A phenylalanine juts from a helix on the surface of our target, a thioredoxin-dependent peroxiredoxin from Pancrustacea, with polar and charged loop residues close by. Facing this site is an 86-residue helical minibinder, which is changed a few mutations at a time. All the structures and outcomes here come from computation, and none has been measured in the lab.

The target sequence: MSNTVPAIGKPAPIFKGTAVVDGQFKEISLEDYKGKYVIFFFYPLDFTFVCPTEIIAFSDRVEEFRKIGCEVVACSTDSHFSHLAWINTPRKEGGLGTMKIPLLADKSMEVAKAYGVLKDDEGIAFRGLFVIDGKQNLRQVTINDLPVGRDVDETLRLVQAFKFTDEHGEVCPAGWKPGSKTMKADPAGSKEYFQNEN

The starting binder: QELSEEEVEELIEALLKGFREFMDGEMSEKQFVMLLKVALNYGPKYIREFYDRIKSRRQRRFLMRILRRHFGDDVVDEIFRRRHHQ

Predicted complex (target, then binder):
Amino acid sequence: MSNTVPAIGKPAPIFKGTAVVDGQFKEISLEDYKGKYVIFFFYPLDFTFVCPTEIIAFSDRVEEFRKIGCEVVACSTDSHFSHLAWINTPRKEGGLGTMKIPLLADKSMEVAKAYGVLKDDEGIAFRGLFVIDGKQNLRQVTINDLPVGRDVDETLRLVQAFKFTDEHGEVCPAGWKPGSKTMKADPAGSKEYFQNEN
Amino acid sequence: QELSEEEVEELIEALLKGFREFMDGEMSEKQFVMLLKVALNYGPKYIREFYDRIKSRRQRRFLMRILRRHFGDDVVDEIFRRRHHQ
Repeated sequence: MSNTVPAIGKPAPIFKGTAVVDGQFKEISLEDYKGKYVIFFFYPLDFTFVCPTEIIAFSDRVEEFRKIGCEVVACSTDSHFSHLAWINTPRKEGGLGTMKIPLLADKSMEVAKAYGVLKDDEGIAFRGLFVIDGKQNLRQVTINDLPVGRDVDETLRLVQAFKFTDEHGEVCPAGWKPGSKTMKADPAGSKEYFQNEN
Repeated sequence: QELSEEEVEELIEALLKGFREFMDGEMSEKQFVMLLKVALNYGPKYIREFYDRIKSRRQRRFLMRILRRHFGDDVVDEIFRRRHHQ
């Protein structure tokens, strides 16, 4: 019952624990985000050279997510004291600097196991990213091996597309971006799309 | 800045893990020093408790060199000064 990637379309596993929020320790849980989309992502270790750029990018751009009803939460198996030290480290010295997103401490490794991203032999997480909708169902999963970070633009695009289909009952075709045409998820609706695109 | 007993244990565990990662070359000396600064901001007793949890005399001496290099002899002497009454 552990370290298995959760199923798309089912309730996401609960994440909870102590996070660093605005430089302070605060208890957070997935349950606190009911009604909002959540981007929940793991990184392997505090104080690595690759992790800072990705986490910083999500933090610096978090308002783009918040404007569309989505929060962003980062997580590793390091303690909240380690998270605080990394946040207190200036970016020019390999730190995160001030963060606009929570850094959740999964010191027990139970959250990483529940999300199927724990690298058992090292006690760290693979770079998993999980799109969780406002009903707290899992909509999308990305898992990268340790050396390759995730793309903020693609993450934002996915949230925008899912929220659009949630609201309109339409399908977003391959490569869809906000403002692109969509089709209805039935034979009549798809015919309308192809006729209009011509 | 008073930590609960549970928080103290978590801080000491974070310091021990960070020290191991530093000694193994997975964390830079500068990065480990930032973790030490977090502990010192809560109080010098947490550095003493971390030190006391290290069983290896060689590793204790290594930690003392790091502490003196980054905090200076006067600060380190003050951190460990109260041991003669305990």

At the start, the binder's Glu10 and Leu11 in helix 1 and Tyr42 in helix 2 lie against that phenylalanine, Phe81. Its Glu13 and Lys17 form salt bridges with the target's Lys107 and Asp78, while its Met27 and Gln31 meet the target's Phe47. Each variant is built on and compared with the best design so far, called the baseline.

What happens with E21M/M34A? The calculation strongly favors it, and it becomes the baseline. Glu21 in the binder's helix 1 has no lasting contact with the target, whereas methionine there reaches the target's Leu45. In helix 2, Met34 rests on the target's Thr89, and the much smaller alanine meets Ala85 instead. A new hydrophobic contact and a closer approach of helix 2 are both plausible reasons, but the mutations arrive together and cannot be credited separately.

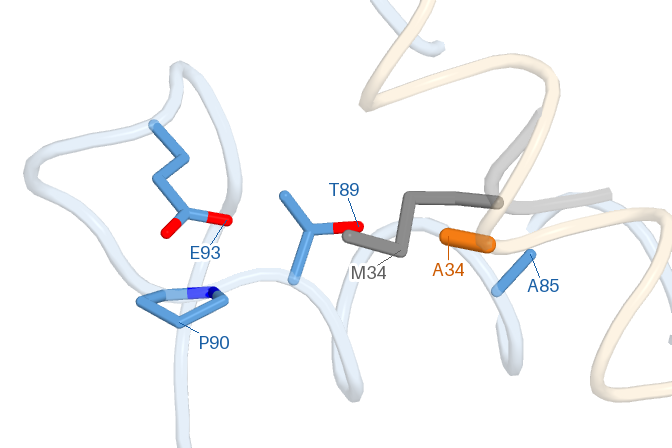
M34A near the target's Ala85, Thr89, Pro90 and Glu93, with the old side chain in gray, the new one in orange and target residues in blue. Only one of the repeated predictions is pictured each time, with dashes for its possible hydrogen bonds; the text counts only contacts that most of the models share.

How does A14S/F22L/I47V fare? It ranks higher, so all three mutations are carried forward. The binder's Ala14 only brushes the target's Ser79 and Phe81, and serine adds a hydroxyl that hydrogen bonds to Ser79 with little extra bulk. Binder positions 22 and 47 have no stable target contact before or after. The hydrogen bond is the most visible explanation, though the other two mutations could act through the fold.

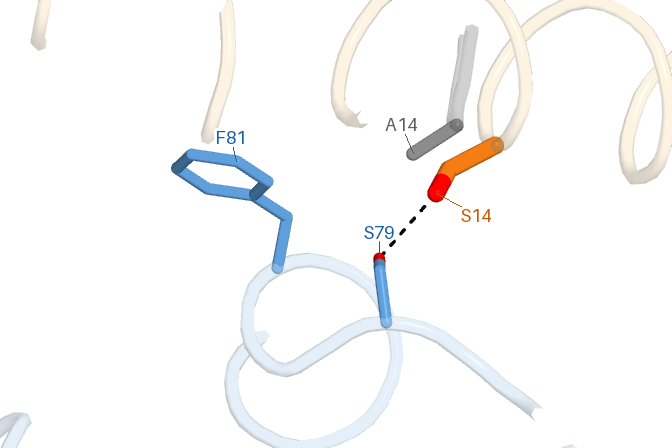
A14S beside the target's Ser79 and Phe81.

What does S28T/K30A/Q31S do? The ranking hardly moves, and the baseline stays. In the binder's loop, Thr28 gains contact with the target's Phe49 and a hydrogen bond to the backbone of Glu93. In helix 2, Ala30 gives up lysine's salt bridge to that glutamate, and Ser31 loses glutamine's hydrogen bond to the target's Gly94 backbone. Gains and losses may cancel, or these bonds may simply matter little.

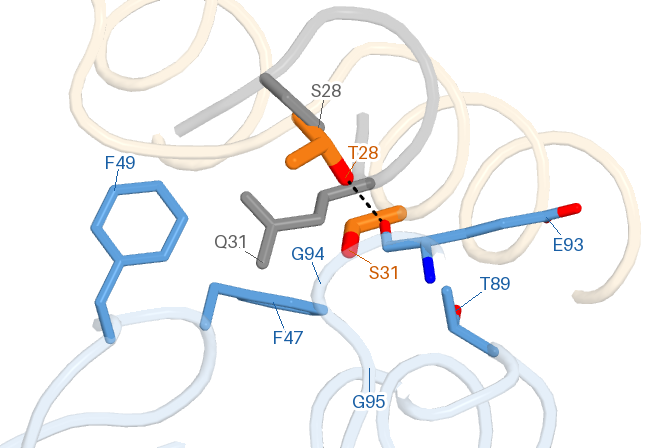
Q31S and S28T with the target's Phe47, Phe49, Glu93 and Gly94.

And S14P/E26N? This pair is predicted to weaken binding. The binder's Pro14 touches the target's Ser82 but lacks serine's hydrogen bond to Ser79, and Asn26 only skims the target. The binder's Glu10 picks up a backbone hydrogen bond to Ser79 while losing its contact with the target's Lys107. Proline has no amide hydrogen to offer a helix, so distortion of helix 1 may add to the cost of the missing hydroxyl.

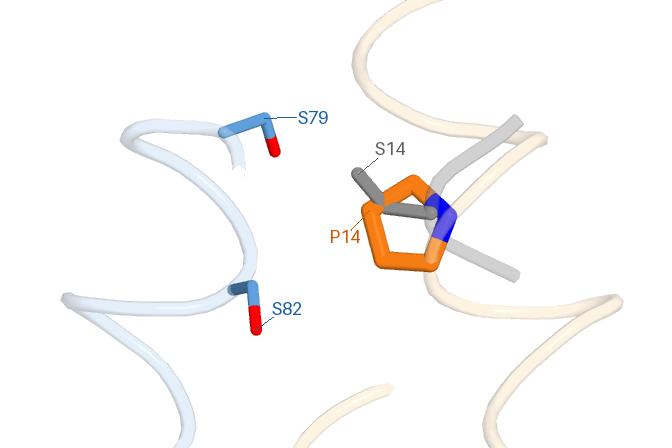
S14P next to the target's Ser79 and Ser82.

Where does E7Q/Q31L land? It comes out about level with the baseline and is not kept. Gln7 in helix 1 has a fainter contact with the target's Phe81 than glutamate does. The binder's Leu31 cannot hydrogen bond through its side chain, but it lies against the target's Phe47, Thr89 and Gly94. Nonpolar contact may be a fair exchange for the bond to Gly94.

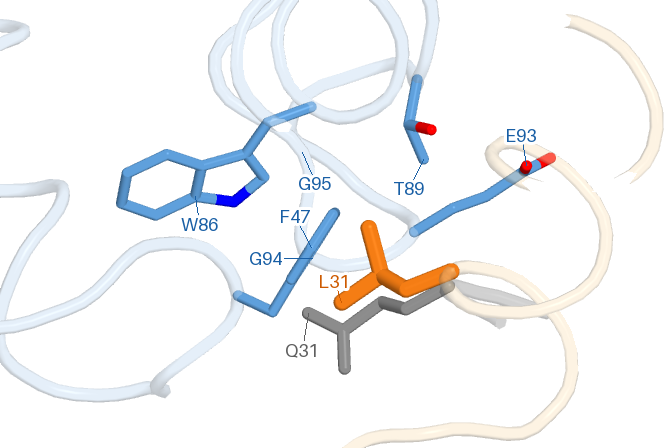
Q31L among the target's Phe47, Trp86, Thr89 and Gly94.

What comes of S14I/Y42A? It ranks far lower. The binder's Ile14 presses against the target's Ser79 and Phe81 with no hydrogen bond, and trimming Tyr42 to alanine takes an aromatic partner away from Phe81. Farther off, the binder's Lys17 loses its salt bridge to Asp78, and Gln31 its bond to Gly94. Such scattered losses suggest that the whole binder shifts, though either mutation could be responsible.

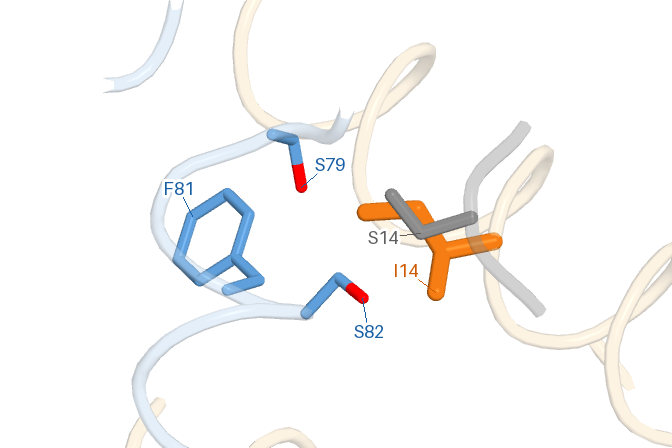
S14I with the target's Ser79, Phe81 and Ser82.

How about E7G/V38I? The calculation disfavors it. The binder's Val38 fits against the target's Phe81, Leu84 and Ala85, and isoleucine, despite being larger, keeps only Leu84 and Ala85. Gly7 has no side chain to lay against Phe81, and the binder's Leu3 loses touch with that ring too. Thinner coverage of Phe81 is the likely common thread.

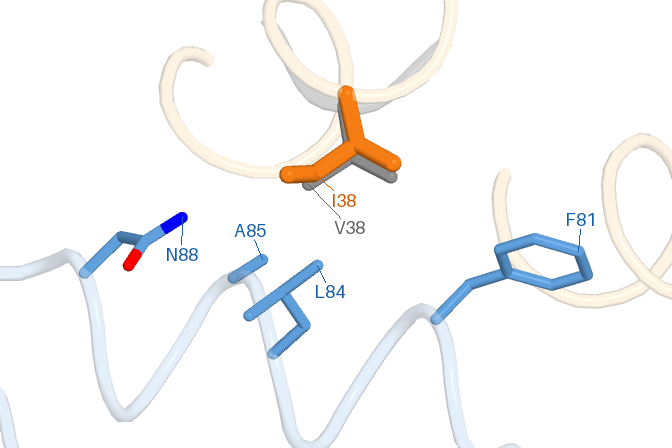
V38I facing the target's Phe81, Leu84, Ala85 and Asn88.

What is the effect of Q31S/A39G/F62L? Binding is predicted to weaken sharply. The binder's Ser31 stays on the target's Phe47 and loses the bond to Gly94, but the same loss was tolerated in S28T/K30A/Q31S. Binder positions 39 and 62 have no regular contact with the target, so the contacts do not explain the drop. Glycine in helix 2 or a smaller side chain in helix 4 might unsettle the fold.

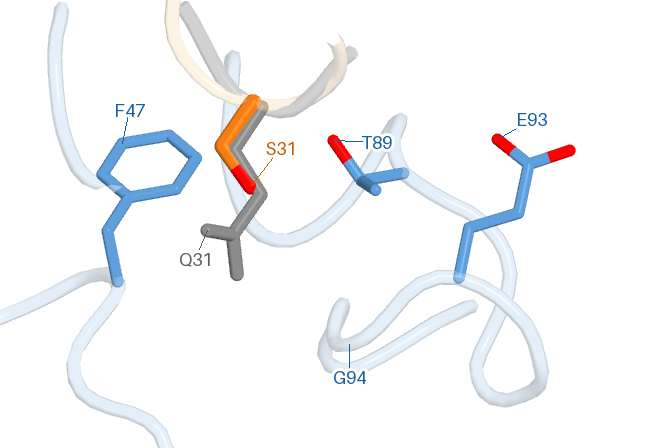
Q31S near the target's Phe47, Thr89, Glu93 and Gly94.

How does E7Q/E10K/K30R compare? It ranks lower than the baseline. The binder's Gln7 and Lys10 still touch the target's Phe81, while Arg30 fails to keep the salt bridge with the target's Glu93. Earlier variants tolerated both E7Q and the loss of that bridge, which casts suspicion on E10K. It sets a positive charge against the target's Lys107, where glutamate offers a complementary one.

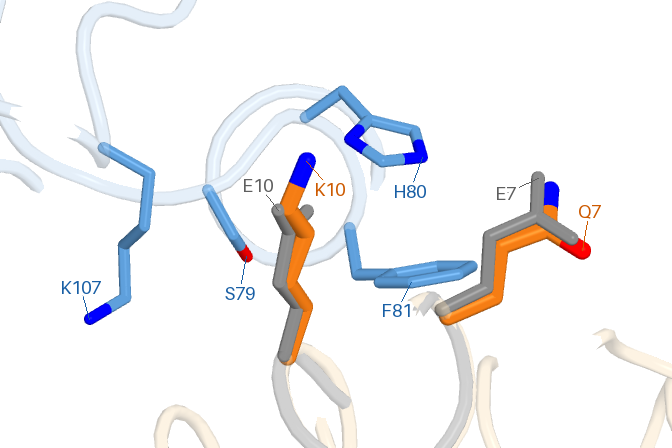
E10K and E7Q with the target's Ser79, His80, Phe81 and Lys107.

What does the calculation make of E10Y/L11F? It strongly disfavors the pair. The binder's Tyr10 keeps contact with the target's Lys107 but leaves Phe81, and it lacks glutamate's negative charge. Phe11 touches Phe81, as leucine does. Aromatic rings often pair well with phenylalanine, but these may be too bulky for this face of helix 1 to settle against the target.

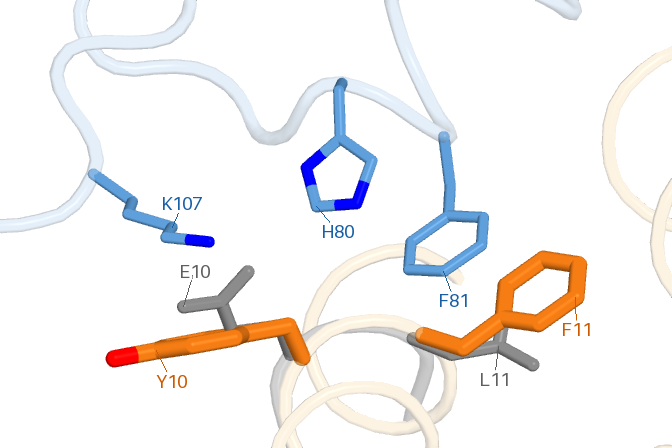
E10Y and L11F beside the target's His80, Phe81 and Lys107.

And K30L/V38T? Predicted binding weakens. The binder's Leu30 cannot form a salt bridge and only grazes the target's Glu93. Threonine is close to valine in shape, yet Thr38 is left with only faint contact to the target's Phe81, Leu84 and Ala85. A hydroxyl is probably a poor match for that nonpolar patch, although the change at position 30 may share the blame.

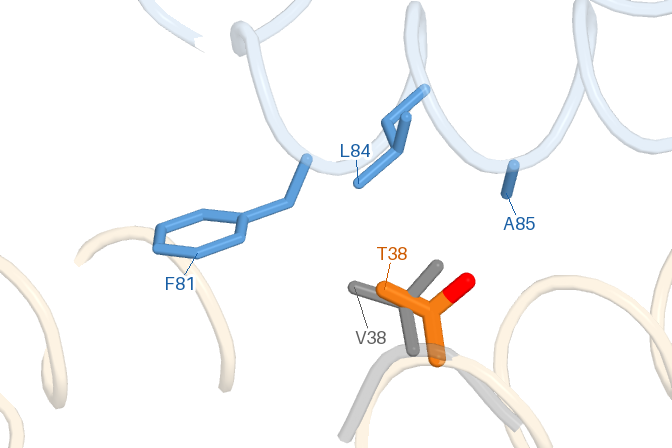
V38T opposite the target's Phe81, Leu84 and Ala85.

Where does L11Y/S14D rank? It falls far below the baseline. The new contacts look attractive: the binder's Asp14 keeps the hydrogen bond to the target's Ser79 and adds a salt bridge with Lys107, while Tyr11 stays on Phe81. However, the binder's Val38 loses the target's Leu84. Partly burying a charge is costly, and a larger ring at position 11 may push the surfaces apart. Either could outweigh a new salt bridge.

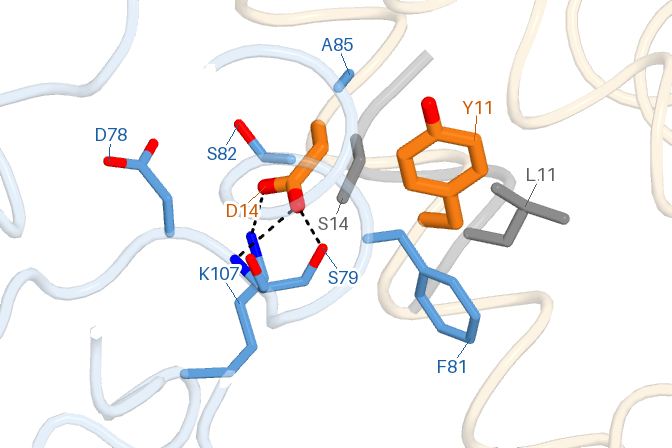
S14D and L11Y with the target's Asp78, Ser79, Phe81 and Lys107.

What happens with K30A/Q31S/A39G? The calculation has no clear preference, so the baseline stands. The binder again loses its salt bridge to the target's Glu93 and its hydrogen bond to Gly94, while its Ser28 gains a bond to the Glu93 backbone. Since Q31S and A39G are tolerated together here, F62L becomes the leading suspect in Q31S/A39G/F62L, although the presence of K30A makes the comparison imperfect.

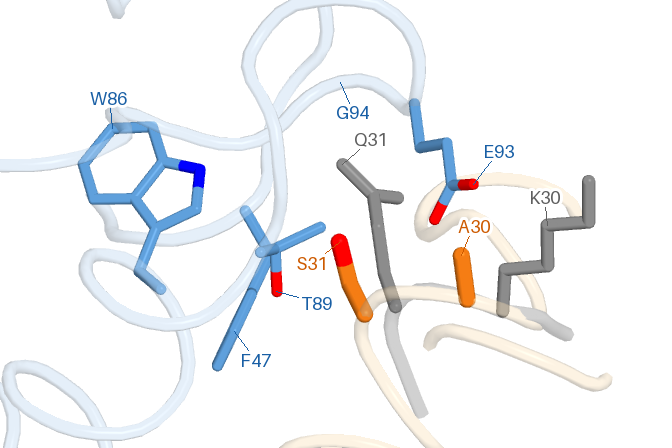
Q31S and K30A near the target's Phe47, Thr89, Glu93 and Gly94.

How does E7V/M27L/K30N do? It ranks much lower, and the binder cannot be placed reliably on the target. In the baseline, the binder's Glu7, Met27 and Lys30 meet the target's Phe81, Phe47 and Glu93, respectively. Disturbing these separate footholds at once may be too much, but without a trustworthy complex there are no new contacts to interpret.

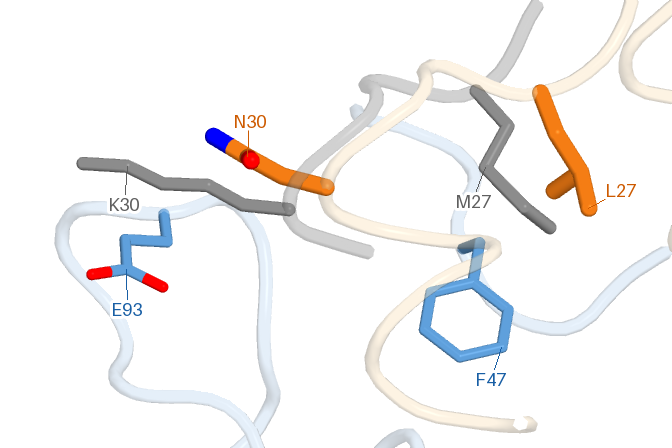
M27L and K30N with the target's Phe47 and Glu93.

What about E7F/E10F/V38A? This variant is heavily disfavored, and its position on the target is also uncertain. All three original binder residues touch the target's Phe81, with Glu10 also reaching Lys107 and Val38 covering Leu84 and Ala85. Adding bulk on helix 1 while removing it from helix 2 may spoil the fit around the ring, though that is a guess from the old contacts alone.

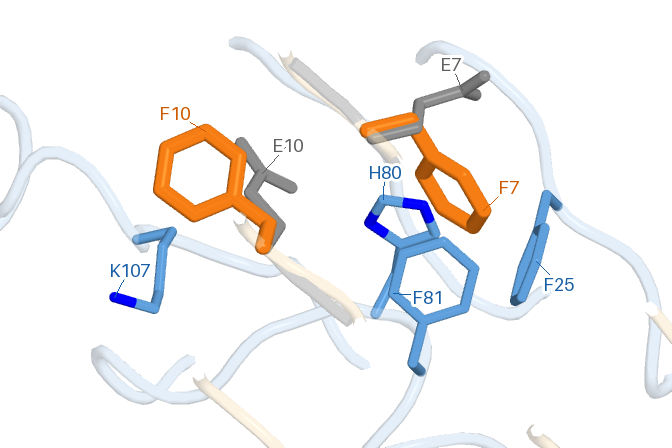
E10F and E7F, with the variant laid onto the baseline's pose, near the target's Phe25, His80, Phe81 and Lys107.

What does E10T/L11Y/K30N bring? It is predicted to weaken binding greatly. The binder's Thr10 and Tyr11 both touch the target's Phe81, but Thr10 no longer reaches Lys107 and Asn30 lets go of Glu93. The binder's Val38 also slips off Phe81. Both variants containing L11Y cost Val38 a contact, which hints that tyrosine interferes with the seating of helix 2.

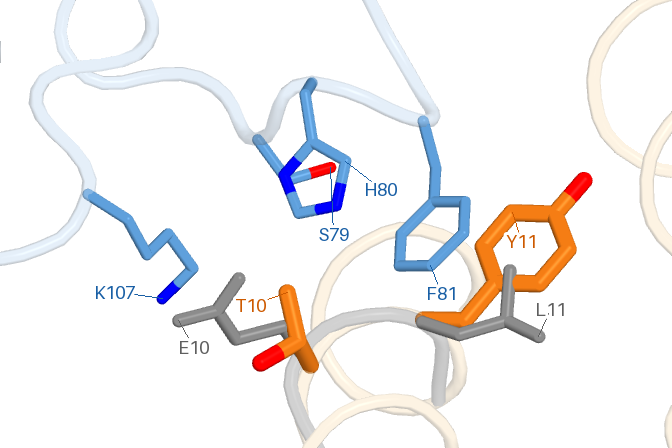
E10T and L11Y beside the target's Ser79, His80, Phe81 and Lys107.

The best design overall is therefore A14S/E21M/F22L/M34A/I47V, which combines the first two variants. It ranks far higher than the starting binder, and its interface is predicted with confidence.

Its sequence: QELSEEEVEELIESLLKGFRMLMDGEMSEKQFVALLKVALNYGPKYVREFYDRIKSRRQRRFLMRILRRHFGDDVVDEIFRRRHHQ

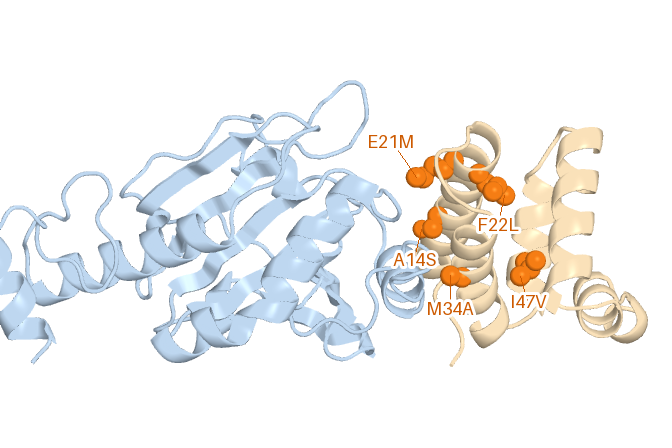
The whole final complex, with the target in pale blue, the binder in pale orange and the side chains that differ from the start as orange spheres.

For this target, the predictions favor a binder that closely surrounds Phe81, here using Leu3, Glu7, Glu10, Leu11, Val38 and Tyr42. Fit appears to count for more than size: leucine suits binder position 11, and valine suits position 38 against the target's Leu84 and Ala85. Next to this patch, they favor a small hydrogen-bonding serine at position 14 for the target's Ser79, and the best design keeps Glu10 and Glu13 by the target's Lys107 and Lys17 by its Asp78.

Toward the other end, the binder's Met27, Gln31 and Leu35 cover the target's Phe47. Ala34 and Met21 are favored as a pair, although only Ala34 holds a steady target contact in the final model. The polar bonds from binder positions 30 and 31 look negotiable, at least when other contacts replace them. With the caution that no mutation was tried alone, the predictions argue against aromatic residues at binder positions 10 and 11, a positive charge at 10, proline, bulk or charge at 14, and changes at 38 or 42 that uncover the target's Phe81.